# A nanobody against Halorhodospira dUTP diphosphatase

The target is dUTP diphosphatase from Halorhodospira, an enzyme that hydrolyses dUTP to dUMP and pyrophosphate. The binder is a 118-residue nanobody.

Target sequence: MLDPYGSCLVQHIILDPRLREERYKMRRASAQAAGIDVRACIDEPLTLRPGAKELVPLGVALNIDDAWACALLMPRSGLAHKHGLTLSNSVGLIDSDYQGQVFASVYHTGCPDREYTIEPMERIGQLVFAPVFRVDLVEVTEFAPSERGEGGFGSSGAA

Starting nanobody: QVKLEESGGGLVQAGGSLRLSCAASGSDVDFAVMGWFRQAPGKEREFVADIVLGSGRTYYADSVKGRFTIYRDNYKNTVYLQMNSLKPEDTAVYYCNAIDEDGRSSYWGQGTQVTVSS

This is the structural model for those sequences.
């Protein structure tokens, strides 16, 4: 029986050999960090004007190969807060059978109203691996009563 | 259904050139990225080149920089790989790869053989 809180193995292929250099290897920032840093695997600096977006290769491909898991590509809070550089899709959902190169769709929010330049191999996001439930939706016309009912924010009841 | 068809492979002498083509068909799927990978006998598949279709930005493996050029045809859903100054170590099956706009699906062609003789 695997430890339910233990590590799991995820295969990855390094597509950009710079990621094999010690300074750029994919790693957690700390022992308890949830995310693994990912980098802009570009050859030339990439400047985004306010409101622009660009697909940026991260130099890796994954094979999670577990329908109960996915990877989430998350922005870096410092880049977003200080420089307006985030992800256009907010969070990139990576299905367990996706084996193509991972790209970040970077987006400049326009706040602040000045350009940001991404340098080659700059950390621009992080990968977080998460369990997911395999859900089968069952249509109904009413729910059994509950304490919350249709009350509260984000109620799951019918309107 | 998406179909990727490679062509343009063949036998060429070292120092020669080939141009590979990858045509995408049968789809209402918008692609964000198209590119090329290769696999030599007994080796793992390796990245060769990508092009981001929206911006036109290109990315290359170090082993092919300066020798290979990836580009697209705006009117035919076709991506090309111009391979110059070919070396025997470029011998491989070359696969076209495409990634959809959402980054959720990737598609592979059947491959085309490139053989570079000494």
């Amino acid at each position: 029986m695997l430890d339910p809180y233990g590590s799991c193995l995820v295969q990855h292929i390094i597509l950009d050999p710079r990621l094999r250099e010690e300074r750029y290897k994919m790693r957690r920032a700390s022992a308890q960090a949830a995310g693994i840093d990912v980098r802009a695997c570009i050859d030339e600096p990439l400047t985004l004007r306010p409101g622009a977006k660009e697909l940026v290769p991260l130099g890796v491909a994954l094979n999670i190969d577990d329908a109960w898991a996915c990877a989430l590509l998350m922005p870096r809070s410092g880049l977003a807060h200080k420089h307006g550089l985030t992800l256009s899709n907010s969070v990139g959902l990576i299905d367990s059978d996706y084996q193509g190169q991972v790209f970040a769709s970077v987006y400049h929010t326009g706040c602040p109203d000045r350009e940001y330049t991404i340098e080659p191999m700059e950390r621009i996001g992080q990968l977080v691996f998460a369990p997911v439930f395999r859900v089968d939706l069952v249509e109904v016309t009413e729910f059994a009563p509950s304490e919350r009912g249709e009350g509260g924010f984000g109620s799951s009841g019918a309107a | 259904q998406v179909k990727l068809e490679e062509s343009g492979g063949g036998l060429v002498q070292a120092g020669g050139s080939l141009r590979l083509s990858c045509a995408a068909s049968g789809s209402d799927v918008d692609f964000a990225v198209m590119g090329w990978f290769r696999q030599a006998p007994g080796k793992e598949r390796e990245f060769v080149a990508d092009i981001v279709l929206g911006s036109g930005r290109t990315y290359y493996a170090d082993s092919v920089k300066g020798r290979f050029t990836i580009y697209r045809d705006n009117y035919k859903n076709t991506v090309y790989l111009q391979m110059n100054s070919l070396k025997p170590e470029d011998t491989a099956v070359y696969y076209c790869n495409a990634i959809d706009e959402d980054g959720r699906s990737s598609y592979w062609g059947q491959g085309t053989q490139v053989t570079v003789s000494s």

Numbering runs sequentially along each chain, not by an antibody scheme. The site on the target includes strand residues E54, L55, P57, L93 and F103, loop residues L15, I42, D95 and Y98 to Q101, and helical P17. Structures and binding effects alike come from a prediction model, with none measured in the laboratory. A script chooses the swaps.

## The CDR2 and CDR3 surfaces

Trial 1 applies V52->I + Y59->M + I99->L. The starting design has no reliable placement on the target, so the old residues have no contacts to describe. The variant is predicted to engage the target more strongly than the start, and it becomes the best design so far.

In CDR2, I52 rests on target L55 and F103, while M59 lies against target L15, D16, P57, G59 and Q101. In CDR3, L99 grazes target Y98 and F103. A larger aliphatic group at 52 and a flexible one at 59 may fit these partly hydrophobic surfaces better, though the three swaps share the credit.

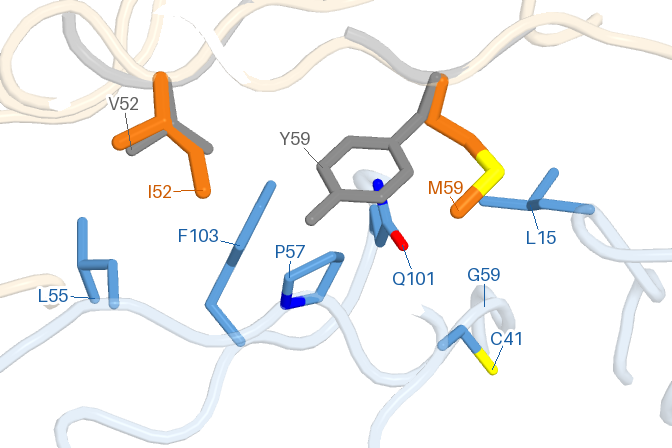
Y59->M + V52->I, with the old binder overlaid on the new pose, old side chains gray, new ones orange, and target residues including L15, L55, P57 and F103 blue. These views use one predicted model apiece and draw its polar contacts as dashes; only those that persist from model to model count as bonds in the text.

Trial 2 is M59->Y + L99->P + S106->V. M59 occupies the patch around target L15 and P57, L99 brushes target Y98 and F103, and S106 has no lasting contact. Predicted affinity after these swaps is greatly reduced. The variant finds no dependable pose, perhaps because tyrosine adapts less readily than methionine or because proline constrains CDR3.

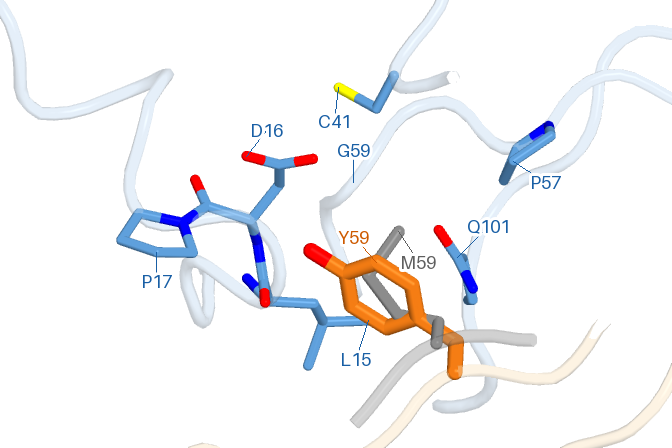
M59->Y beside target L15, D16, P57 and Q101.

Trial 3 is D50->E + I52->M + R104->N. D50 hydrogen-bonds to target Q101, and I52 covers target L55 and F103. R104 lies on target L93 and forms a salt bridge with target D95. The binder bearing these swaps is modelled to engage far less tightly than the best design so far. Its placement is uncertain. Asparagine cannot supply the salt bridge, and the longer glutamate may misalign the hydrogen bond.

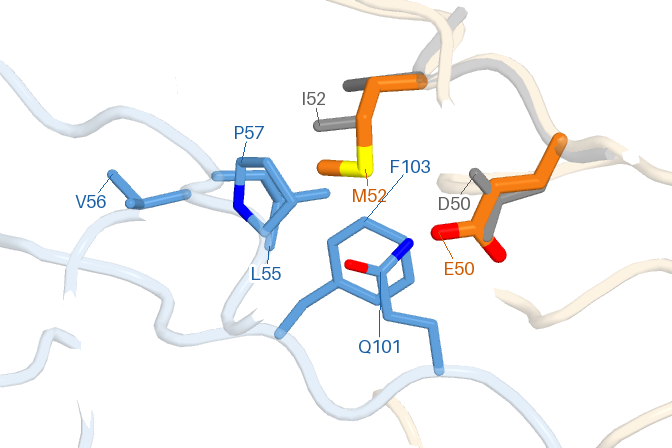
I52->M + D50->E, overlaid on the earlier pose, near target L55, Q101 and F103.

Trial 4 is V33->I + S55->D + R104->F. V33 in CDR1 touches target F103, S55 skims target E54, and R104 spans target L93 and D95. Status of these swaps: computed affinity diminished versus the best design so far.

I33 reaches target L55 as well as F103. Binder R57 leaves target I42, forming a salt bridge with target E54 and a hydrogen bond to the target L55 backbone. However, D55 sits near the like charge of target E54, and F104 only grazes target N89. Repulsion and the lost arginine contacts probably outweigh the gains.

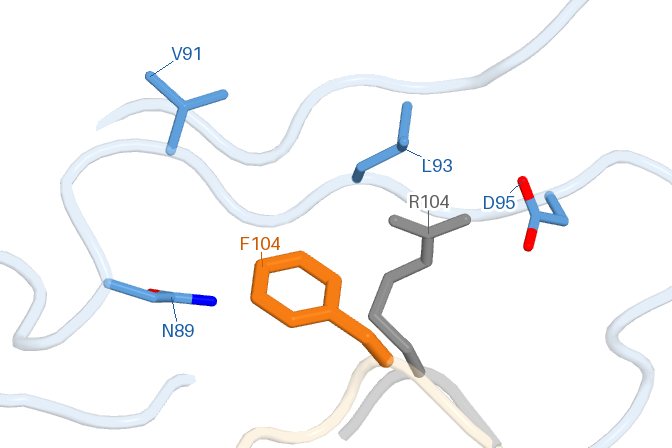
R104->F near target N89, L93 and D95.

## Around target Q101 and D95

Trial 5 is V33->M + D50->N + M59->Y. V33 meets target F103, D50 bonds to target Q101, and M59 also lies against that glutamine. The predicted verdict is a severely impaired binder. No convincing pose emerges. Losing the charge at 50 could weaken the hydrogen bond, and the two larger side chains may crowd the interface.

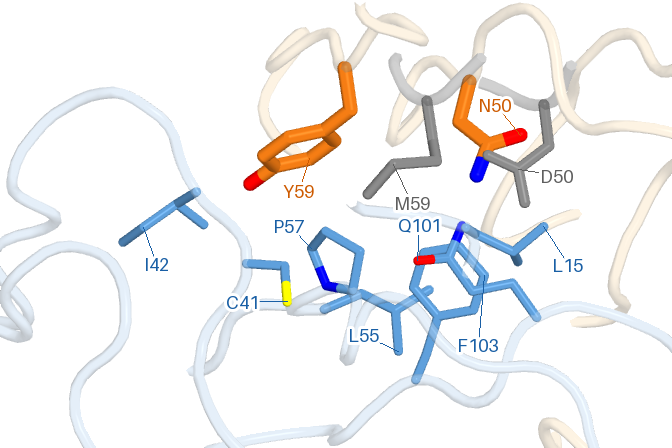
M59->Y + D50->N near target L15, P57, Q101 and F103.

Trial 6 is D50->S + L99->V + R104->K. These residues supply the bond to target Q101, light contact with target Y98 and F103, and the bridge to target D95. Grafting the swaps onto the best design so far is expected to loosen its grip greatly. The binder cannot be placed reliably. Serine may be too short for the bond, and lysine keeps the charge but lacks arginine's broad guanidinium group.

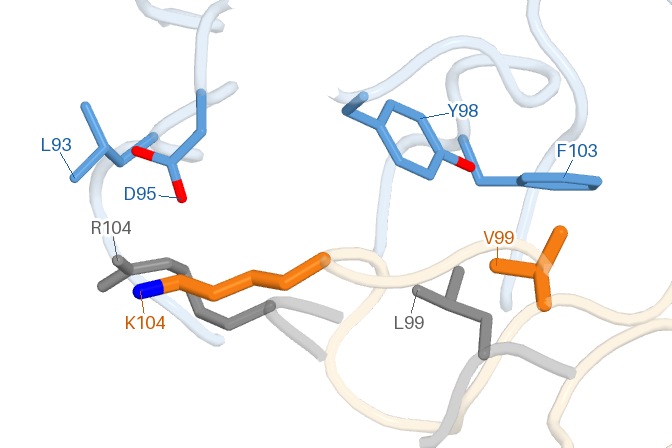
R104->K + L99->V near target L93, D95, Y98 and F103.

Trial 7 is D28->S + G54->L + M59->Y. Of these, only M59 steadily touches the target, in the patch beside target Q101. The variant is predicted to engage less strongly than the best design so far. It has no settled pose. Losing methionine is the simplest explanation, although replacing glycine could also strain CDR2.

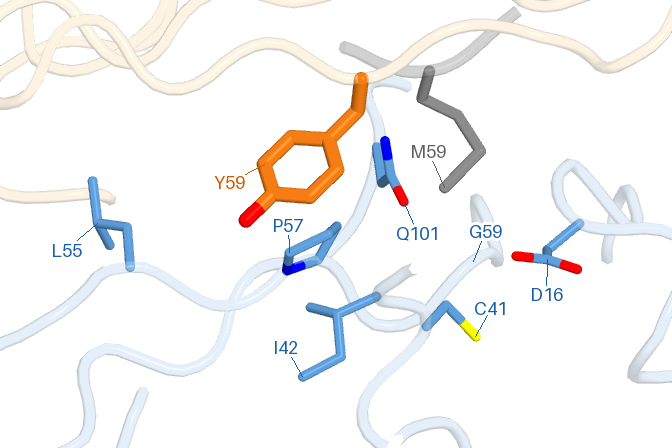
M59->Y beside target D16, I42, P57 and Q101.

Trial 8 is M59->V + R104->Y. M59 reaches from target L15 to Q101, and R104 holds target L93 and D95. Modelled affinity after the pair is sharply reduced. The pose is again unresolved. Valine probably lacks methionine's reach, and tyrosine offers no positive charge to the aspartate.

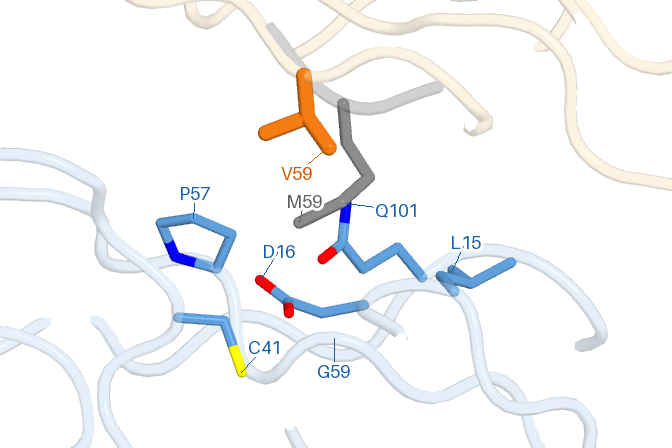
M59->V beside target L15, P57, G59 and Q101.

## CDR3 and the neighbouring loops

Trial 9 is D30->S + G103->L, at two binder positions without stable target contacts. The binder bearing them is predicted to engage far more tightly than the best design so far, and both swaps are carried forward.

L103 now lies against target L55, while S30 still has no steady partner. The new hydrophobic contact is the likelier cause, since glycine has no side chain to bury, but neither swap is tested alone.

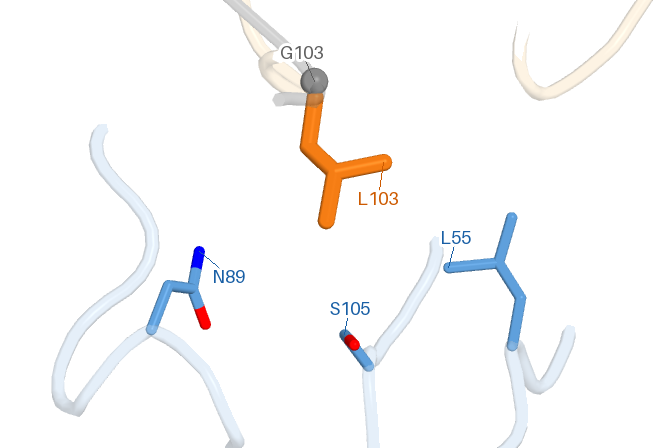
G103->L near target L55, N89 and S105.

Trial 10 is M59->Y + L99->P + S106->G. In the updated design, M59 contacts target L15, P57, G59 and Q101, and both L99 and S106 rest on target Y98. Status of this set: predicted affinity diminished versus the best design so far.

Y59 contacts target I42 and P57, P99 meets target F103, and binder L103 leaves target L55. D50 gains contact with target F103, and R104 adds a backbone-to-backbone hydrogen bond with target D95. These additions apparently fail to replace the lost packing.

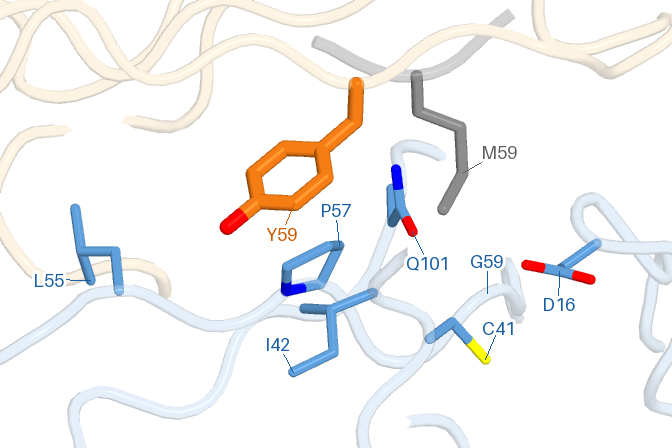
M59->Y among target I42, L55, P57 and Q101.

Trial 11 is D100->G + S105->T + S106->G, all in CDR3. Only S106 has a steady partner, target Y98. Grafting these swaps onto the best design so far improves its predicted grip, and all three are kept.

G100 and T105 make no lasting contact, and G106 only brushes target Y98, but framework W108 now meets target Q99. The glycines may let the loop relax and bring the framework closer. The swapped residues' own contacts do not explain the gain.

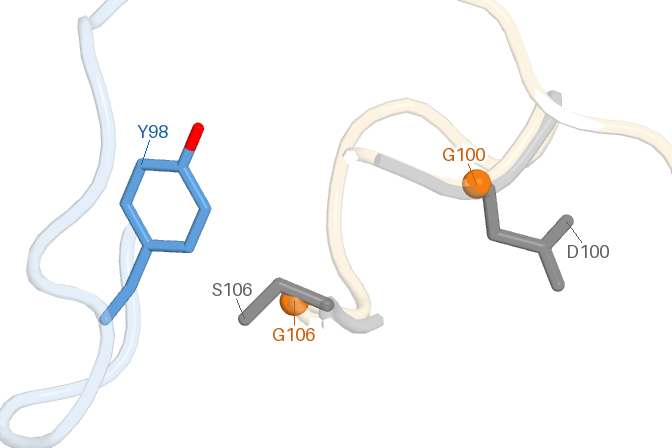
S106->G + D100->G shown with target Y98.

Trial 12 is V33->F + D50->E + L103->R. The old residues contact target F103, Q101 and L55, respectively. The computed verdict is a greatly impaired binder. No trustworthy pose remains. Phenylalanine may be too bulky, glutamate too long, and arginine too polar for a leucine partner, but their effects cannot be separated.

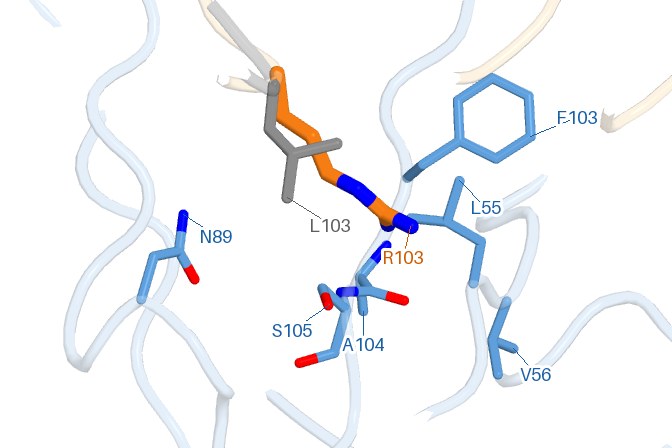
L103->R, overlaid on the earlier pose, near target L55, N89 and F103.

## Target Y98, F103 and the P57 patch

Trial 13 is I52->V + L99->I, restoring two starting residues. I52 covers target L55 and F103, and L99 rests on target Y98. The variant is predicted to engage far less strongly than the best design so far.

V52 keeps both partners, and I99 touches target Y98 and F103, while W108 loses target Q99. The contacts explain little of so large a drop. Side-chain volume and branching may affect the fit even when the partners stay the same.

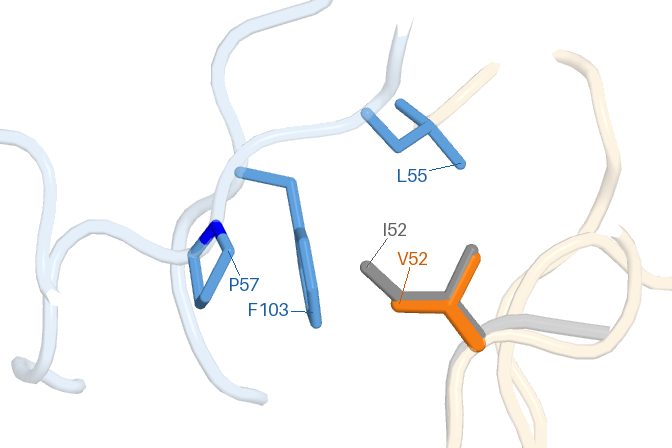
I52->V beside target L55, P57 and F103.

Trial 14 is S55->G + L99->F + G106->S. S55 skims target E54, L99 sits on target Y98, and G106 grazes that same ring. Expected affinity after these swaps is reduced.

G55 has no steady partner, F99 contacts target Y98 and F103, and S106 settles against target Y98. Binder L103 trades target L55 for the polar N89. Added bulk may redirect CDR3 away from a more useful hydrophobic contact.

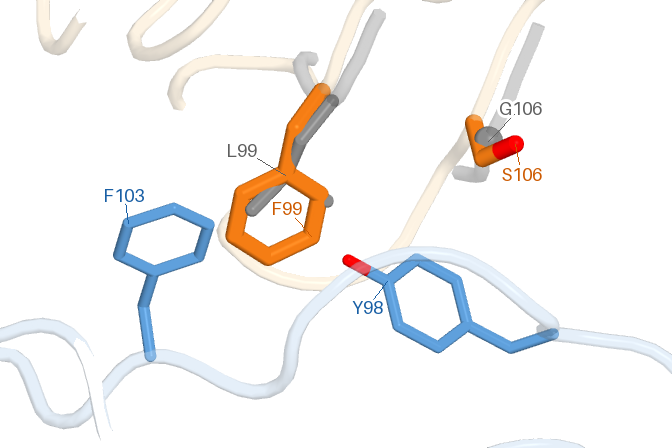
L99->F + G106->S near target Y98 and F103.

Trial 15 is I52->V + M59->Y + L99->I, reversing trial 1. I52 contacts target L55 and F103, M59 the patch around target P57, and L99 target Y98. The binder bearing these swaps is modelled to engage far less tightly than the best design so far.

V52 retains only target L55, Y59 meets target I42 and P57, and I99 moves to target F103. Binder R57 and K65 gain salt bridges with target E54 and D43, but framework F37, D62 and W108 lose target G100, P17 and Q99, respectively. The new ion pairs seem a poor exchange for that packing.

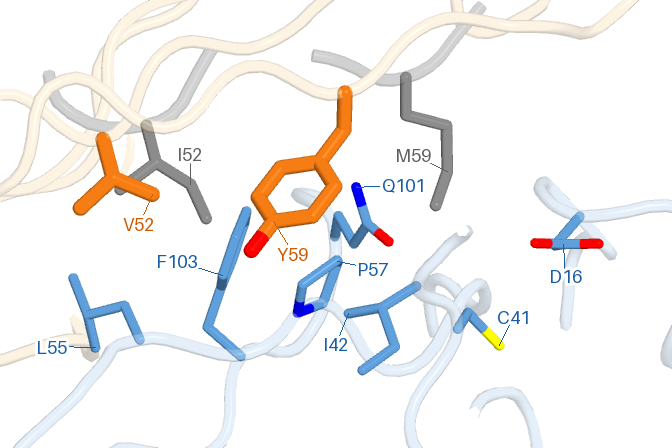
M59->Y + I52->V near target I42, L55, P57 and F103.

Trial 16 is M59->Y + L99->I + G106->D. M59 lies between target L15 and Q101, while L99 and, lightly, G106 touch target Y98. Status of these swaps: predicted affinity diminished versus the best design so far.

The pose shifts, with Y59 on target I42 and P57 and I99 on target F103. D106 contacts target Y98 and G100, hydrogen-bonding to the latter's backbone. As in trial 15, the same salt bridges form and the same framework contacts vanish. Keeping I52 or adding D106 may explain the smaller loss.

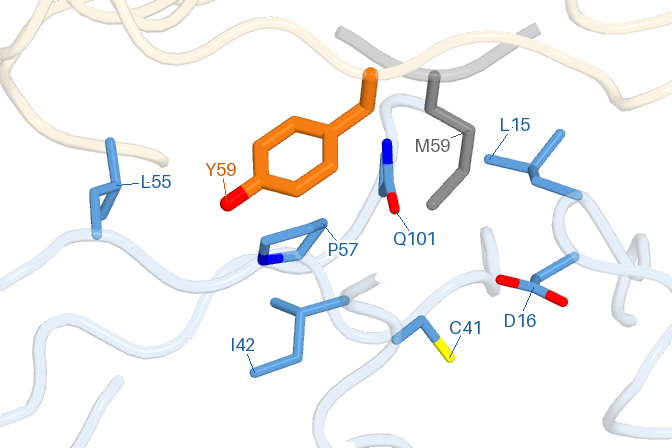
M59->Y beside target L15, I42, P57 and Q101.

Trial 17 is G54->S + M59->Y + L99->R. G54 has no steady contact, M59 covers the patch around target P57, and L99 rests on target Y98. The predicted verdict is a severely impaired binder. It has no reliable placement. Tyrosine may again fit poorly, and arginine brings a charge into a nonpolar contact.

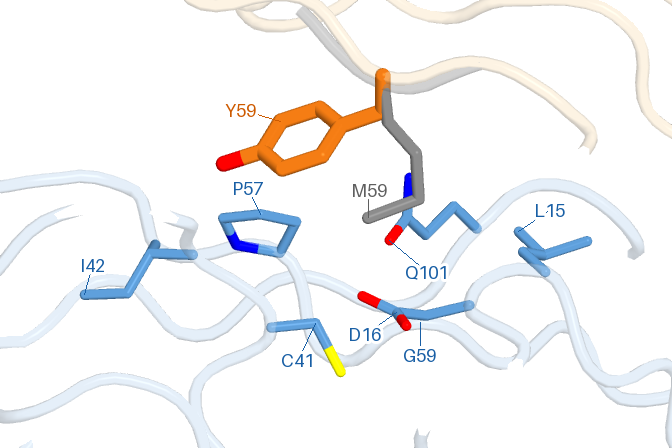
M59->Y, overlaid on the earlier pose, near target L15, P57 and Q101.

## The whole interface

The best design overall comes from trial 11 and carries D30->S + V52->I + Y59->M + I99->L + D100->G + G103->L + S105->T + S106->G. It is predicted to bind far better than the start, with moderate confidence in the modelled interface.

Final nanobody: QVKLEESGGGLVQAGGSLRLSCAASGSDVSFAVMGWFRQAPGKEREFVADIILGSGRTMYADSVKGRFTIYRDNYKNTVYLQMNSLKPEDTAVYYCNALGEDLRTGYWGQGTQVTVSS

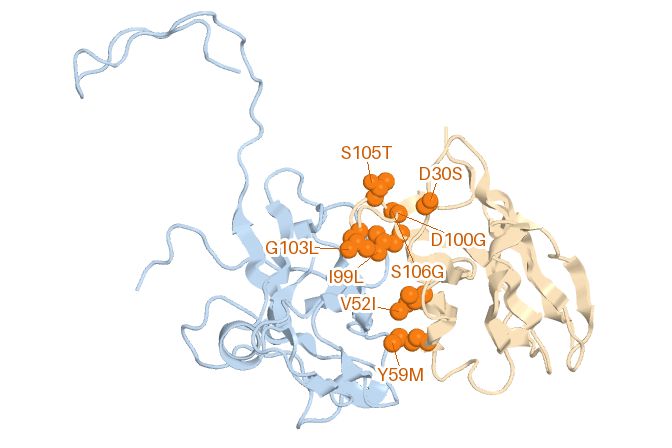
The final complex, with the target pale blue, the binder pale orange, and side chains that differ from the start as orange spheres.

The predictions favor closely fitted nonpolar side chains: V33 on target F103, I52 on target L55 and F103, L99 on target Y98, and L103 on target L55. At binder position 59 they favor flexible methionine, reaching target L15, P57, G59 and Q101. The polar anchors are D50, hydrogen-bonded to target Q101, and R104, which lies on target L93 and pairs with target D95. Framework F37, F47, D62 and W108 extend the interface to target G100, L15, P17 and Q99, respectively, the last perhaps helped by glycines in CDR3.

The predictions disfavor designs with tyrosine or valine at 59, valine or methionine at 52, larger residues at 33, or an acid facing target E54, as well as those replacing D50, L99, L103 or R104. Every trial combines swaps, so these single-position preferences remain inferences. Overall, the predictions favor preserving the close packing and both polar anchors over gaining salt bridges elsewhere at their expense.